The target is a TIL domain-containing protein, with the sequence: MAFWSILLFLQPWIFVSLSEIVEFQSISKGCEDPYKVFRDKRMCYNNCDNLNSTTEACVKPLVYGCDCMDGYVYQSATSNVCVPVSSCNVICPPHMHFDPCLTSYRPTCSTLYKPPILSKGCLPRCVCNTGYVLSDAPVPTCVPIVNCKSIILVNA

The starting design is a 63-residue minibinder: PSPAERRRRLERLLIRYLDDYERFVREYQERLERADDDDFERQYEEGFRAMADRFLRELREIL

Here is the predicted structure of the unmutated complex.
């Protein structure tokens, strides 16, 4: 009686406890992949192939779910594998260089007199070289700041 | 002043403003990461406006 009772208590308790701990940790963390977290998913500029875009506009809806943690992006537009941003071979457009941790939105000629939106996380993006700023064109390019006619015209 | 001199003054002002802009944003980003100053947003907006107003005054003096 005592011997059989001890085995019953040990086996069910141990098996149930281990199983509950594993499932509870998985549920409480929200994501199965160790490089993903439950967050507002980055629907734009979220993989190695799109970090060189010169636009800031992201018209995609807010979606909650598992997404790469800070410092990681998807390996490609079609990949579900999070890789370190440092492993991307980003080729930036002319007059730009890659910043793995941009912390504010990039200014354009028309927004230089407004405080930029600050980011609490890293935004890996191409940024204009010193003395350059994004143009206001539909597809922005880095231009010398002295060519920002909008600043001069608005304030003349 | 000649048109060439005005252009050189304008170029120096714009390059300096971009430098000030980038330094200002970096300083406040560092403060945000240390968090939490109850007046952070107010100080950010007021400090930026002061910097931008100095720039705009100097710009108007050149134009």
């Amino acid at each position: 009686m005592a011997f059989w009772s001890i085995l019953l208590f040990l086996q069910p308790w141990i098996f149930v406890s281990l199983s509950e701990i594993v499932e509870f940790q998985s549920i409480s963390k929200g994501c199965e992949d160790p490089y993903k977290v439950f967050r507002d998913k980055r629907m734009c500029y979220n993989n190695c192939d799109n970090l060189n875009s010169t636009t800031e506009a992201c018209v995609k809806p807010l979606v909650y779910g598992c997404d790469c943690m800070d410092g990681y992006v998807y390996q490609s537009a079609t990949s579900n594998v999070c890789v370190p941003v440092s492993s991307c071979n980003v080729i930036c457009p002319p007059h730009m260089h890659f910043d793995p941790c941009l912390t504010s939105y990039r200014p354009t000629c028309s927004t230089l007199y407004k405080p930029p939106i600050l980011s609490k996380g890293c935004l890996p993006r191409c940024v204009c070289n010193t003395g350059y700023v994004l143009s206001d064109a539909p597809v922005p390019t880095c231009v010398p700041i002295v060519n920002c006619k909008s600043i001069i015209l608005v304030n003349a | 002043p000649s048109p060439a001199e005005r252009r050189r003054r304008l170029e120096r002002l714009l390059i300096r403003y971009l430098d000030d802009y980038e330094r200002f944003v970096r300083e406040y980003q560092e403060r945000l990461e240390r968090a939490d100053d109850d007046d952070f947003e107010r100080q950010y907006e007021e400090g930026f406006r002061a910097m931008a107003d100095r720039f705009l005054r100097e710009l108007r003096e050149i134009l």

Every structure and every verdict on binding described here comes from computation, with no experimental measurement behind it.

## Round 1: L32->I

The swap L32->I, in the binder's first helix, ranks level with the starting design. L32 rests against target L118, whereas isoleucine keeps no lasting contact, which suggests that this contact contributes little. The starting design remains the template, the best design so far and the one on which each round builds.

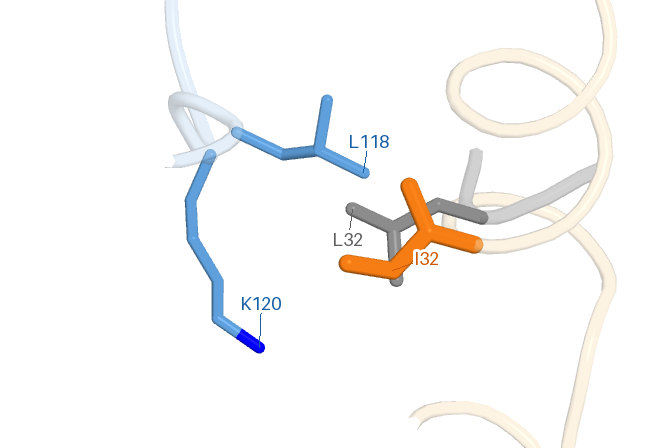
Binder swap L32->I, with the old side chain in gray, the new one in orange, and target L118 and K120 in blue. Only one of the repeated predictions is pictured each time, with dashes for its possible hydrogen bonds; some don't hold up in repeat predictions, and the text doesn't count them.

## Round 2: F48->S

F48->S, in the binder's second helix, ranks far lower and is dropped. In the template, the phenyl ring lies along target Y113, K114, P115 and P116. With serine, the binder cannot be placed reliably on the target, probably because so small and polar a side chain leaves that stretch uncovered.

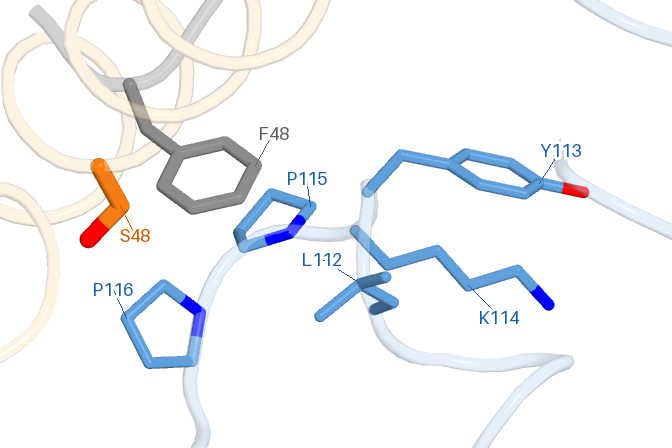
Binder swap F48->S beside target residues L112 to P116.

## Round 3: F48->Y

With F48->Y, the design is a much poorer predicted binder, and the template stands. Tyrosine retains the ring that meets target Y113 to P116, yet the modelled complex becomes uncertain. The added hydroxyl may be costly to bury without a partner, though no dependable structure shows this.

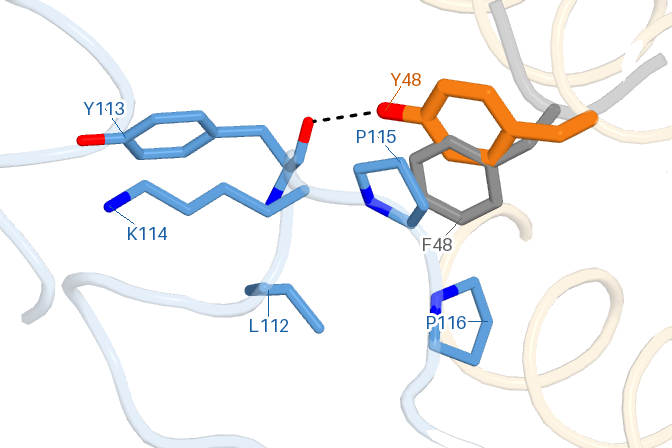
Binder swap F48->Y, with target Y113, K114, P115 and P116.

## Round 4: Y17->R

Y17->R, in the first helix, ranks far worse and is not kept. Binder Y17 both leans on target L112 and forms a hydrogen bond with its backbone. Arginine can also donate hydrogen bonds, but the variant has no well-defined binding mode. A flexible, charged chain may be a poor substitute for a ring that holds its donor in place.

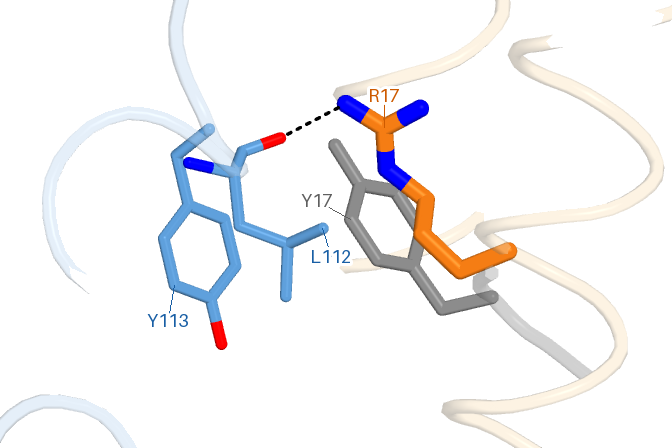
Binder swap Y17->R next to target L112 and Y113.

## Round 5: F48->M

The F48->M variant ranks far below the template and is set aside. Methionine preserves the nonpolar character of the side chain facing target Y113 to P116, but no trustworthy arrangement of the two chains emerges. Hydrophobicity alone therefore seems insufficient, and the ring's flat face may matter.

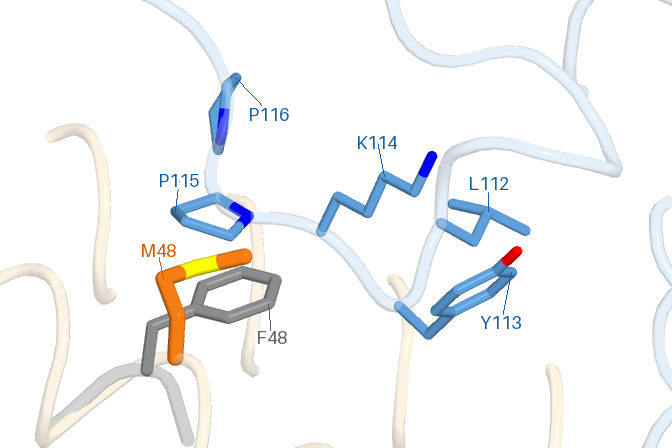
Binder swap F48->M, superimposed on the template's pose, with target L112 to P116.

## Round 6: L18->I

L18->I, in the first helix, gives a poorer predicted binder, so leucine stays. L18 touches target G131 and I145, while isoleucine reaches only I145. Elsewhere, binder Y21 loses target L112 and binder F55 loses target I151, although binder F55 and L56 both gain target Y113. Branching closer to the backbone may shift how the helices sit on the target.

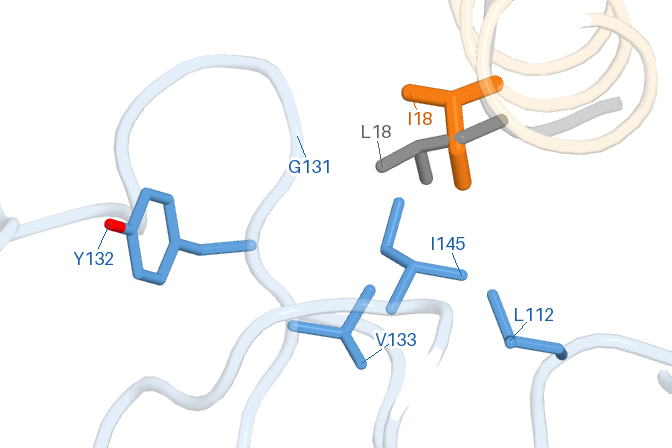
Binder swap L18->I among target L112, G131, Y132, V133 and I145.

## Round 7: F48->I

A far lower ranking follows F48->I, and the template is unchanged. The phenylalanine's contacts with target Y113 to P116 give way to a complex too uncertain to interpret. Like methionine, isoleucine is nonpolar but lacks an aromatic face, a feature that often pairs well with proline rings.

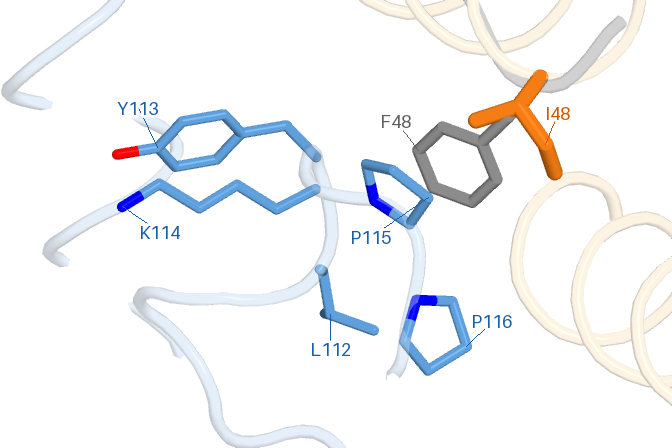
Binder swap F48->I, overlaid on the template's pose, near target L112 to P116.

## Round 8: E11->K

The charge reversal E11->K, in the first helix, leaves the ranking essentially unchanged and is not adopted. Either side chain lies against target V146, and binder L56 picks up a contact with target Y113. The valine presumably meets the methylene groups common to glutamate and lysine, leaving the terminal charge of little consequence.

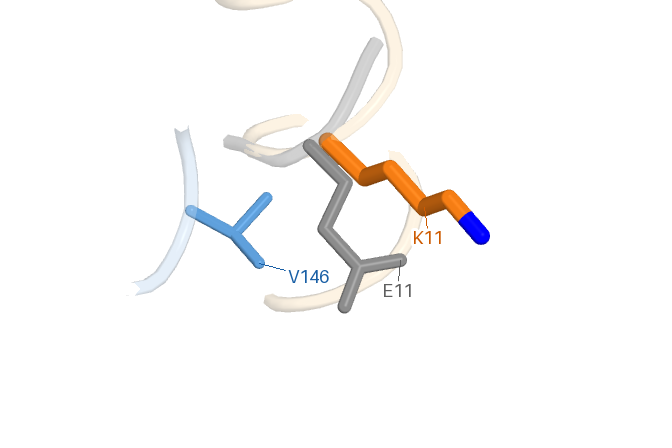
Binder swap E11->K beside target V146.

## Round 9: Y17->F/Y44->M/F48->L

Together, Y17->F/Y44->M/F48->L rank far worse, and none is carried forward. In the template, binder Y17 hydrogen-bonds to the backbone of target L112. Binder Y44, in the second helix, bonds to the backbone of target P116 and touches P115 and L118, while binder F48 covers target Y113 to P116. The swaps remove both hydroxyls and two aromatic rings, and the binder's placement becomes unreliable. Any of these losses could be responsible.

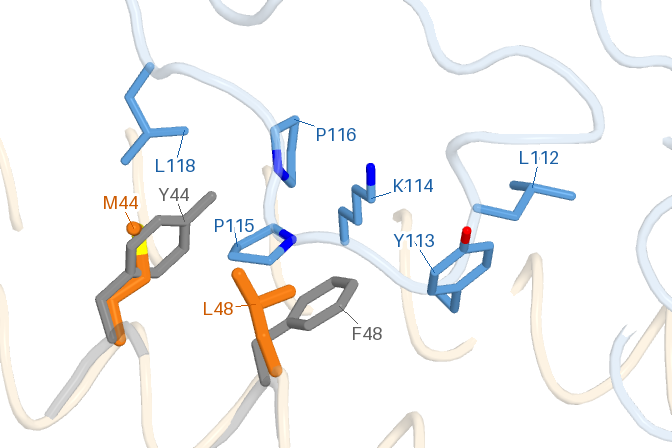
Binder swaps F48->L and Y44->M, superimposed on the template's pose, with target L112 to P116 and L118.

## Round 10: F48->H

F48->H makes a far poorer predicted binder and is discarded. Histidine offers a flat ring to target Y113 to P116, but the prediction does not settle on a credible complex. Imidazole is smaller and more polar than phenyl, so the site appears to need a broad, largely nonpolar ring.

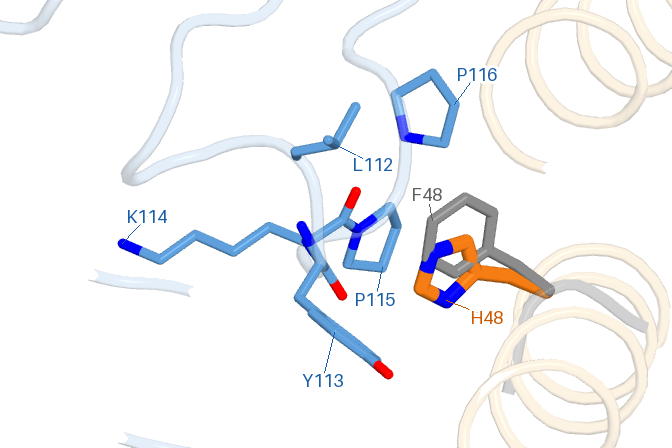
Binder swap F48->H alongside target L112 to P116.

## Round 11: V25->W

With V25->W, in the first helix, the design ranks much lower, and valine is retained. Binder V25 sits against target P116, while the tryptophan variant cannot be positioned with any certainty. The likely explanation is steric, since a bulky indole could hold the helix away from the target loop.

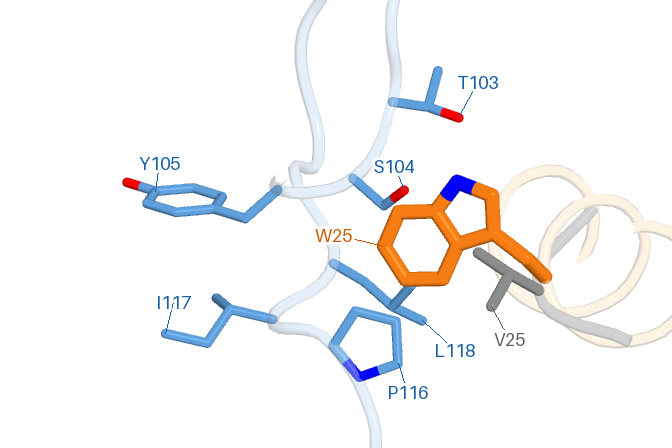
Binder swap V25->W, overlaid on the template's pose, with target T103 to Y105 and P116 to L118.

## Round 12: Y21->L

Y21->L, in the first helix, ranks on a par with the template and does not replace it. Tyrosine contacts target P107, L112 and P116, of which leucine keeps only P116. Binder L18 and L63 gain target V133 and N155, respectively, while binder F55 and L56 lose target I151 and N155. The ring seems dispensable, perhaps because the gains offset the losses.

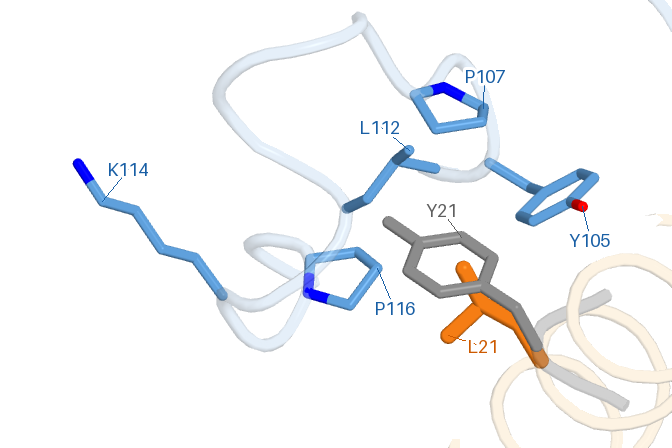
Binder swap Y21->L among target Y105, P107, L112, K114 and P116.

## Round 13: Y21->R

Y21->R ranks higher and becomes the new template. Arginine still lies against target P107 and P116, and it adds hydrogen bonds to the backbone of target L112 and K114. Binder L56 loses its contact with target N155. The gain plausibly comes from arginine's dual character: its aliphatic stem can cover the prolines, while its guanidinium group can satisfy exposed loop carbonyls, as neither tyrosine nor leucine does here.

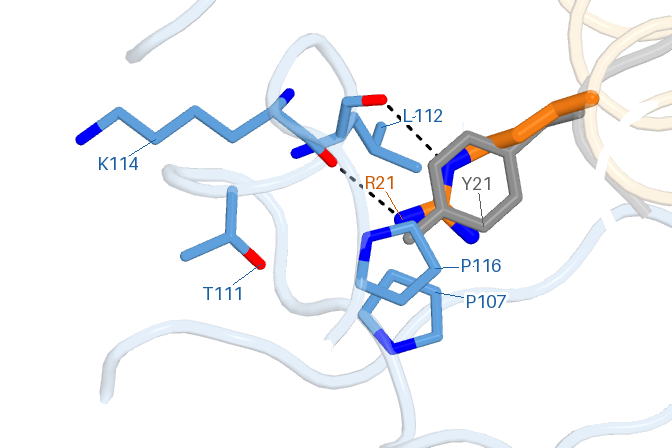
Binder swap Y21->R among target P107, T111, L112, K114 and P116.

## Round 14: L18->K/A52->L/F55->M

The combination L18->K/A52->L/F55->M is a better predicted binder, and all three swaps join R21 in the template. Lysine keeps the contact with target I145 and exchanges G131 for L112. In the binder's second helix, A52 only grazes target Y113, whereas leucine settles against it. Binder F55 has no persistent contact in the outgoing template, but methionine reaches target Y113 and I151.

Elsewhere, binder L14 also gains target Y113, binder R7 and L10 gain target V146, and binder Y44 loses target P115. A fuller nonpolar enclosure of Y113 may explain the improvement, but no single swap can be credited.

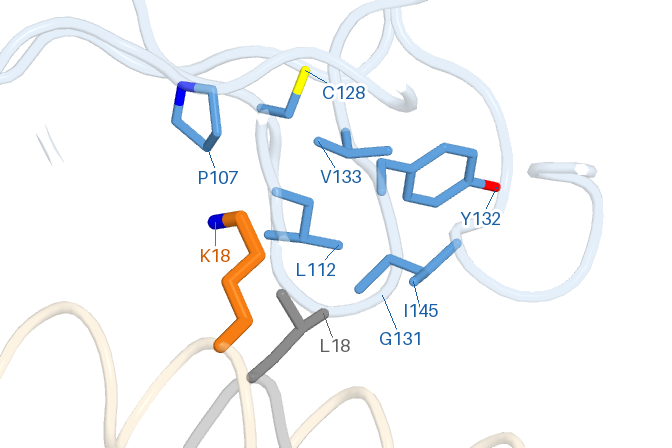
Binder swap L18->K, with target residues including L112, G131, V133 and I145.

## Round 15: K18->L/E45->R/F48->W

K18->L/E45->R/F48->W ranks worse than the new template and is dropped. Leucine at 18 keeps target I145 but loses L112, and neither residue at 45, in the second helix, engages the target steadily. Tryptophan still covers target Y113 to P116 and adds a hydrogen bond to the Y113 backbone. However, binder L14 loses target Y113, and binder R21 loses both its packing against target L112 and a bond it makes in the template to the T111 backbone. These losses may outweigh the new bond, though their cause is not isolated.

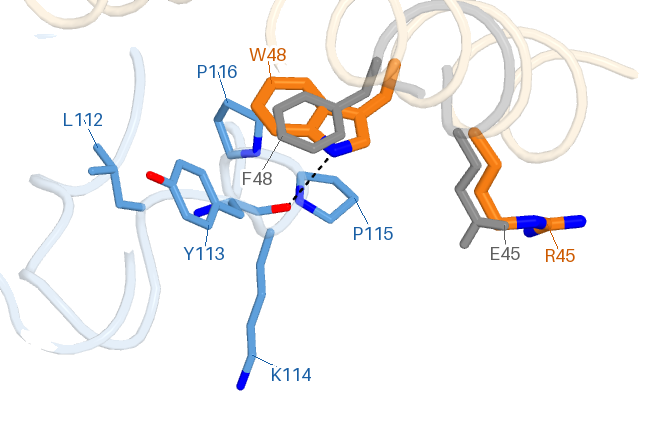
Binder swaps F48->W and E45->R, with target L112 to P116.

## Round 16: Q29->H

The ranking hardly moves with Q29->H, in the first helix, so glutamine stays. Binder Q29 touches target T103 and L118. Histidine keeps T103 and trades L118 for a hydrogen bond to the backbone of target S119, apparently an even exchange.

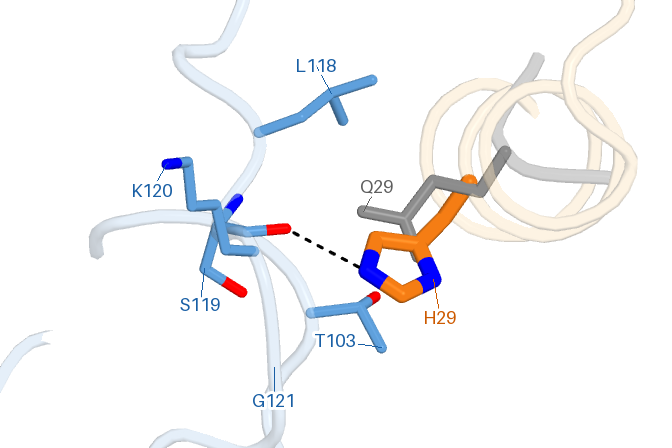
Binder swap Q29->H near target T103 and L118 to G121.

## Round 17: Y28->F/F48->W/L52->V

Y28->F/F48->W/L52->V yields a poorer predicted binder, leaving the template in place. Binder Y28, in the first helix, has no stable contact, and phenylalanine merely brushes target L118. Tryptophan again spans target Y113 to P116 and bonds to the Y113 backbone, but the shorter valine at 52 scarcely reaches Y113.

Binder L32 gains target L118 and S119, and binder Y44 regains target P115. Against this, binder L14 and V25 lose target Y113 and S104, respectively, and binder R21 loses its bond to target T111. Both tryptophan variants thus disturb L14 and R21, hinting that the larger ring displaces its neighbours, although F48->W is not tested alone.

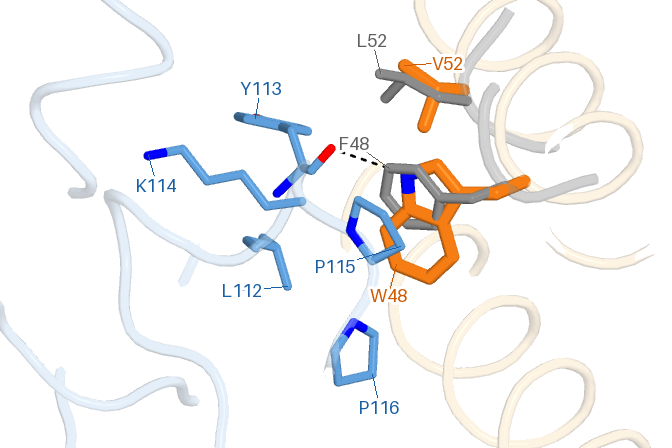
Binder swaps F48->W and L52->V beside target L112 to P116.

## Round 18: K18->L/Q29->A/M55->I

The variant K18->L/Q29->A/M55->I ranks lower and is not retained. Each swap gives up contact: leucine holds target I145 without L112, alanine holds target T103 without L118, and isoleucine loses methionine's hold on target Y113 and I151. Binder L10 and R21 also stop packing against target V146 and L112, respectively. Longer side chains seem to bridge these gaps better, but their separate contributions are unresolved.

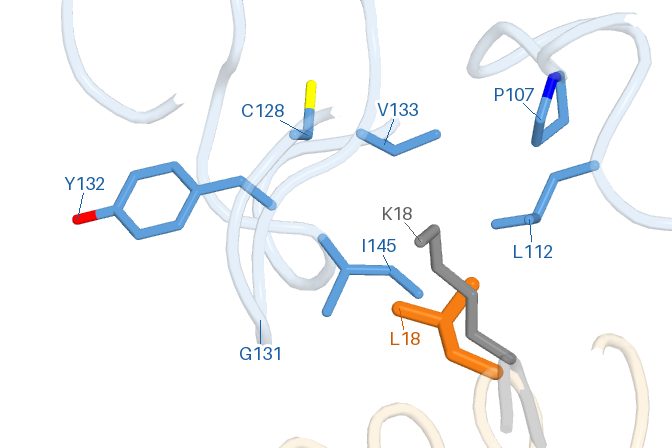
Binder swap K18->L, with target residues including L112, G131, V133 and I145.

## Round 19: Y17->H

Y17->H ranks about equal to the template, which keeps its tyrosine. Histidine reproduces both the hydrogen bond to the backbone of target L112 and the packing against L112 and Y113, while binder L10 loses target V146. Set beside the arginine result, this suggests that position 17 suits a ring bearing a hydrogen-bond donor.

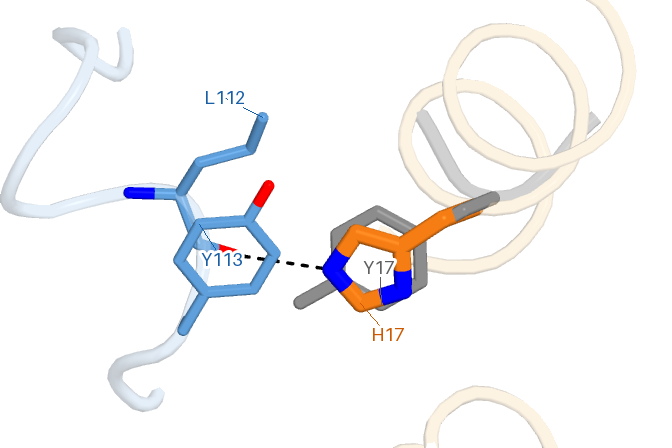
Binder swap Y17->H next to target L112 and Y113.

## What the predictions favor

The best design overall is the template from round 14, which carries L18->K/Y21->R/A52->L/F55->M. It ranks far higher than the starting design, and its interface is predicted with confidence.

Its sequence is: PSPAERRRRLERLLIRYKDDRERFVREYQERLERADDDDFERQYEEGFRAMLDRMLRELREIL

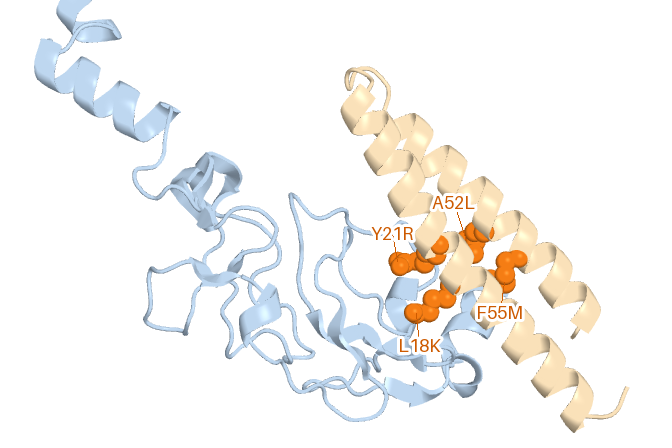
The whole final complex, with the target in pale blue, the binder in pale orange, and the side chains changed by L18->K/Y21->R/A52->L/F55->M as orange spheres.

The predictions favor a binder that covers the target's T111 to L118 stretch with nonpolar surface while donating hydrogen bonds to its backbone. Phenylalanine is preferred at binder position 48, lying along target Y113 to P116. Position 17 suits tyrosine or histidine, either of which bonds to target L112. Arginine at 21, the only swap to improve the ranking on its own, bonds to the backbone of target T111, L112 and K114 in the final model. Binder Y44 extends this pattern to target P116, although its role is not tested separately.

Around this core, the predictions favor a compact valine at binder position 25 and, as a set, K18, L52 and M55, which reach target L112, Y113, I145 and I151. Binder positions 11, 29 and 32 tolerate the single swaps tried there.

The changes most clearly disfavored are small, aliphatic or more polar replacements for binder F48, including even tyrosine, along with arginine at 17 and tryptophan at 25. Isoleucine at 18 carries a smaller predicted cost, as do the combinations that place tryptophan at 48 or shorten the side chains at 52 and 55.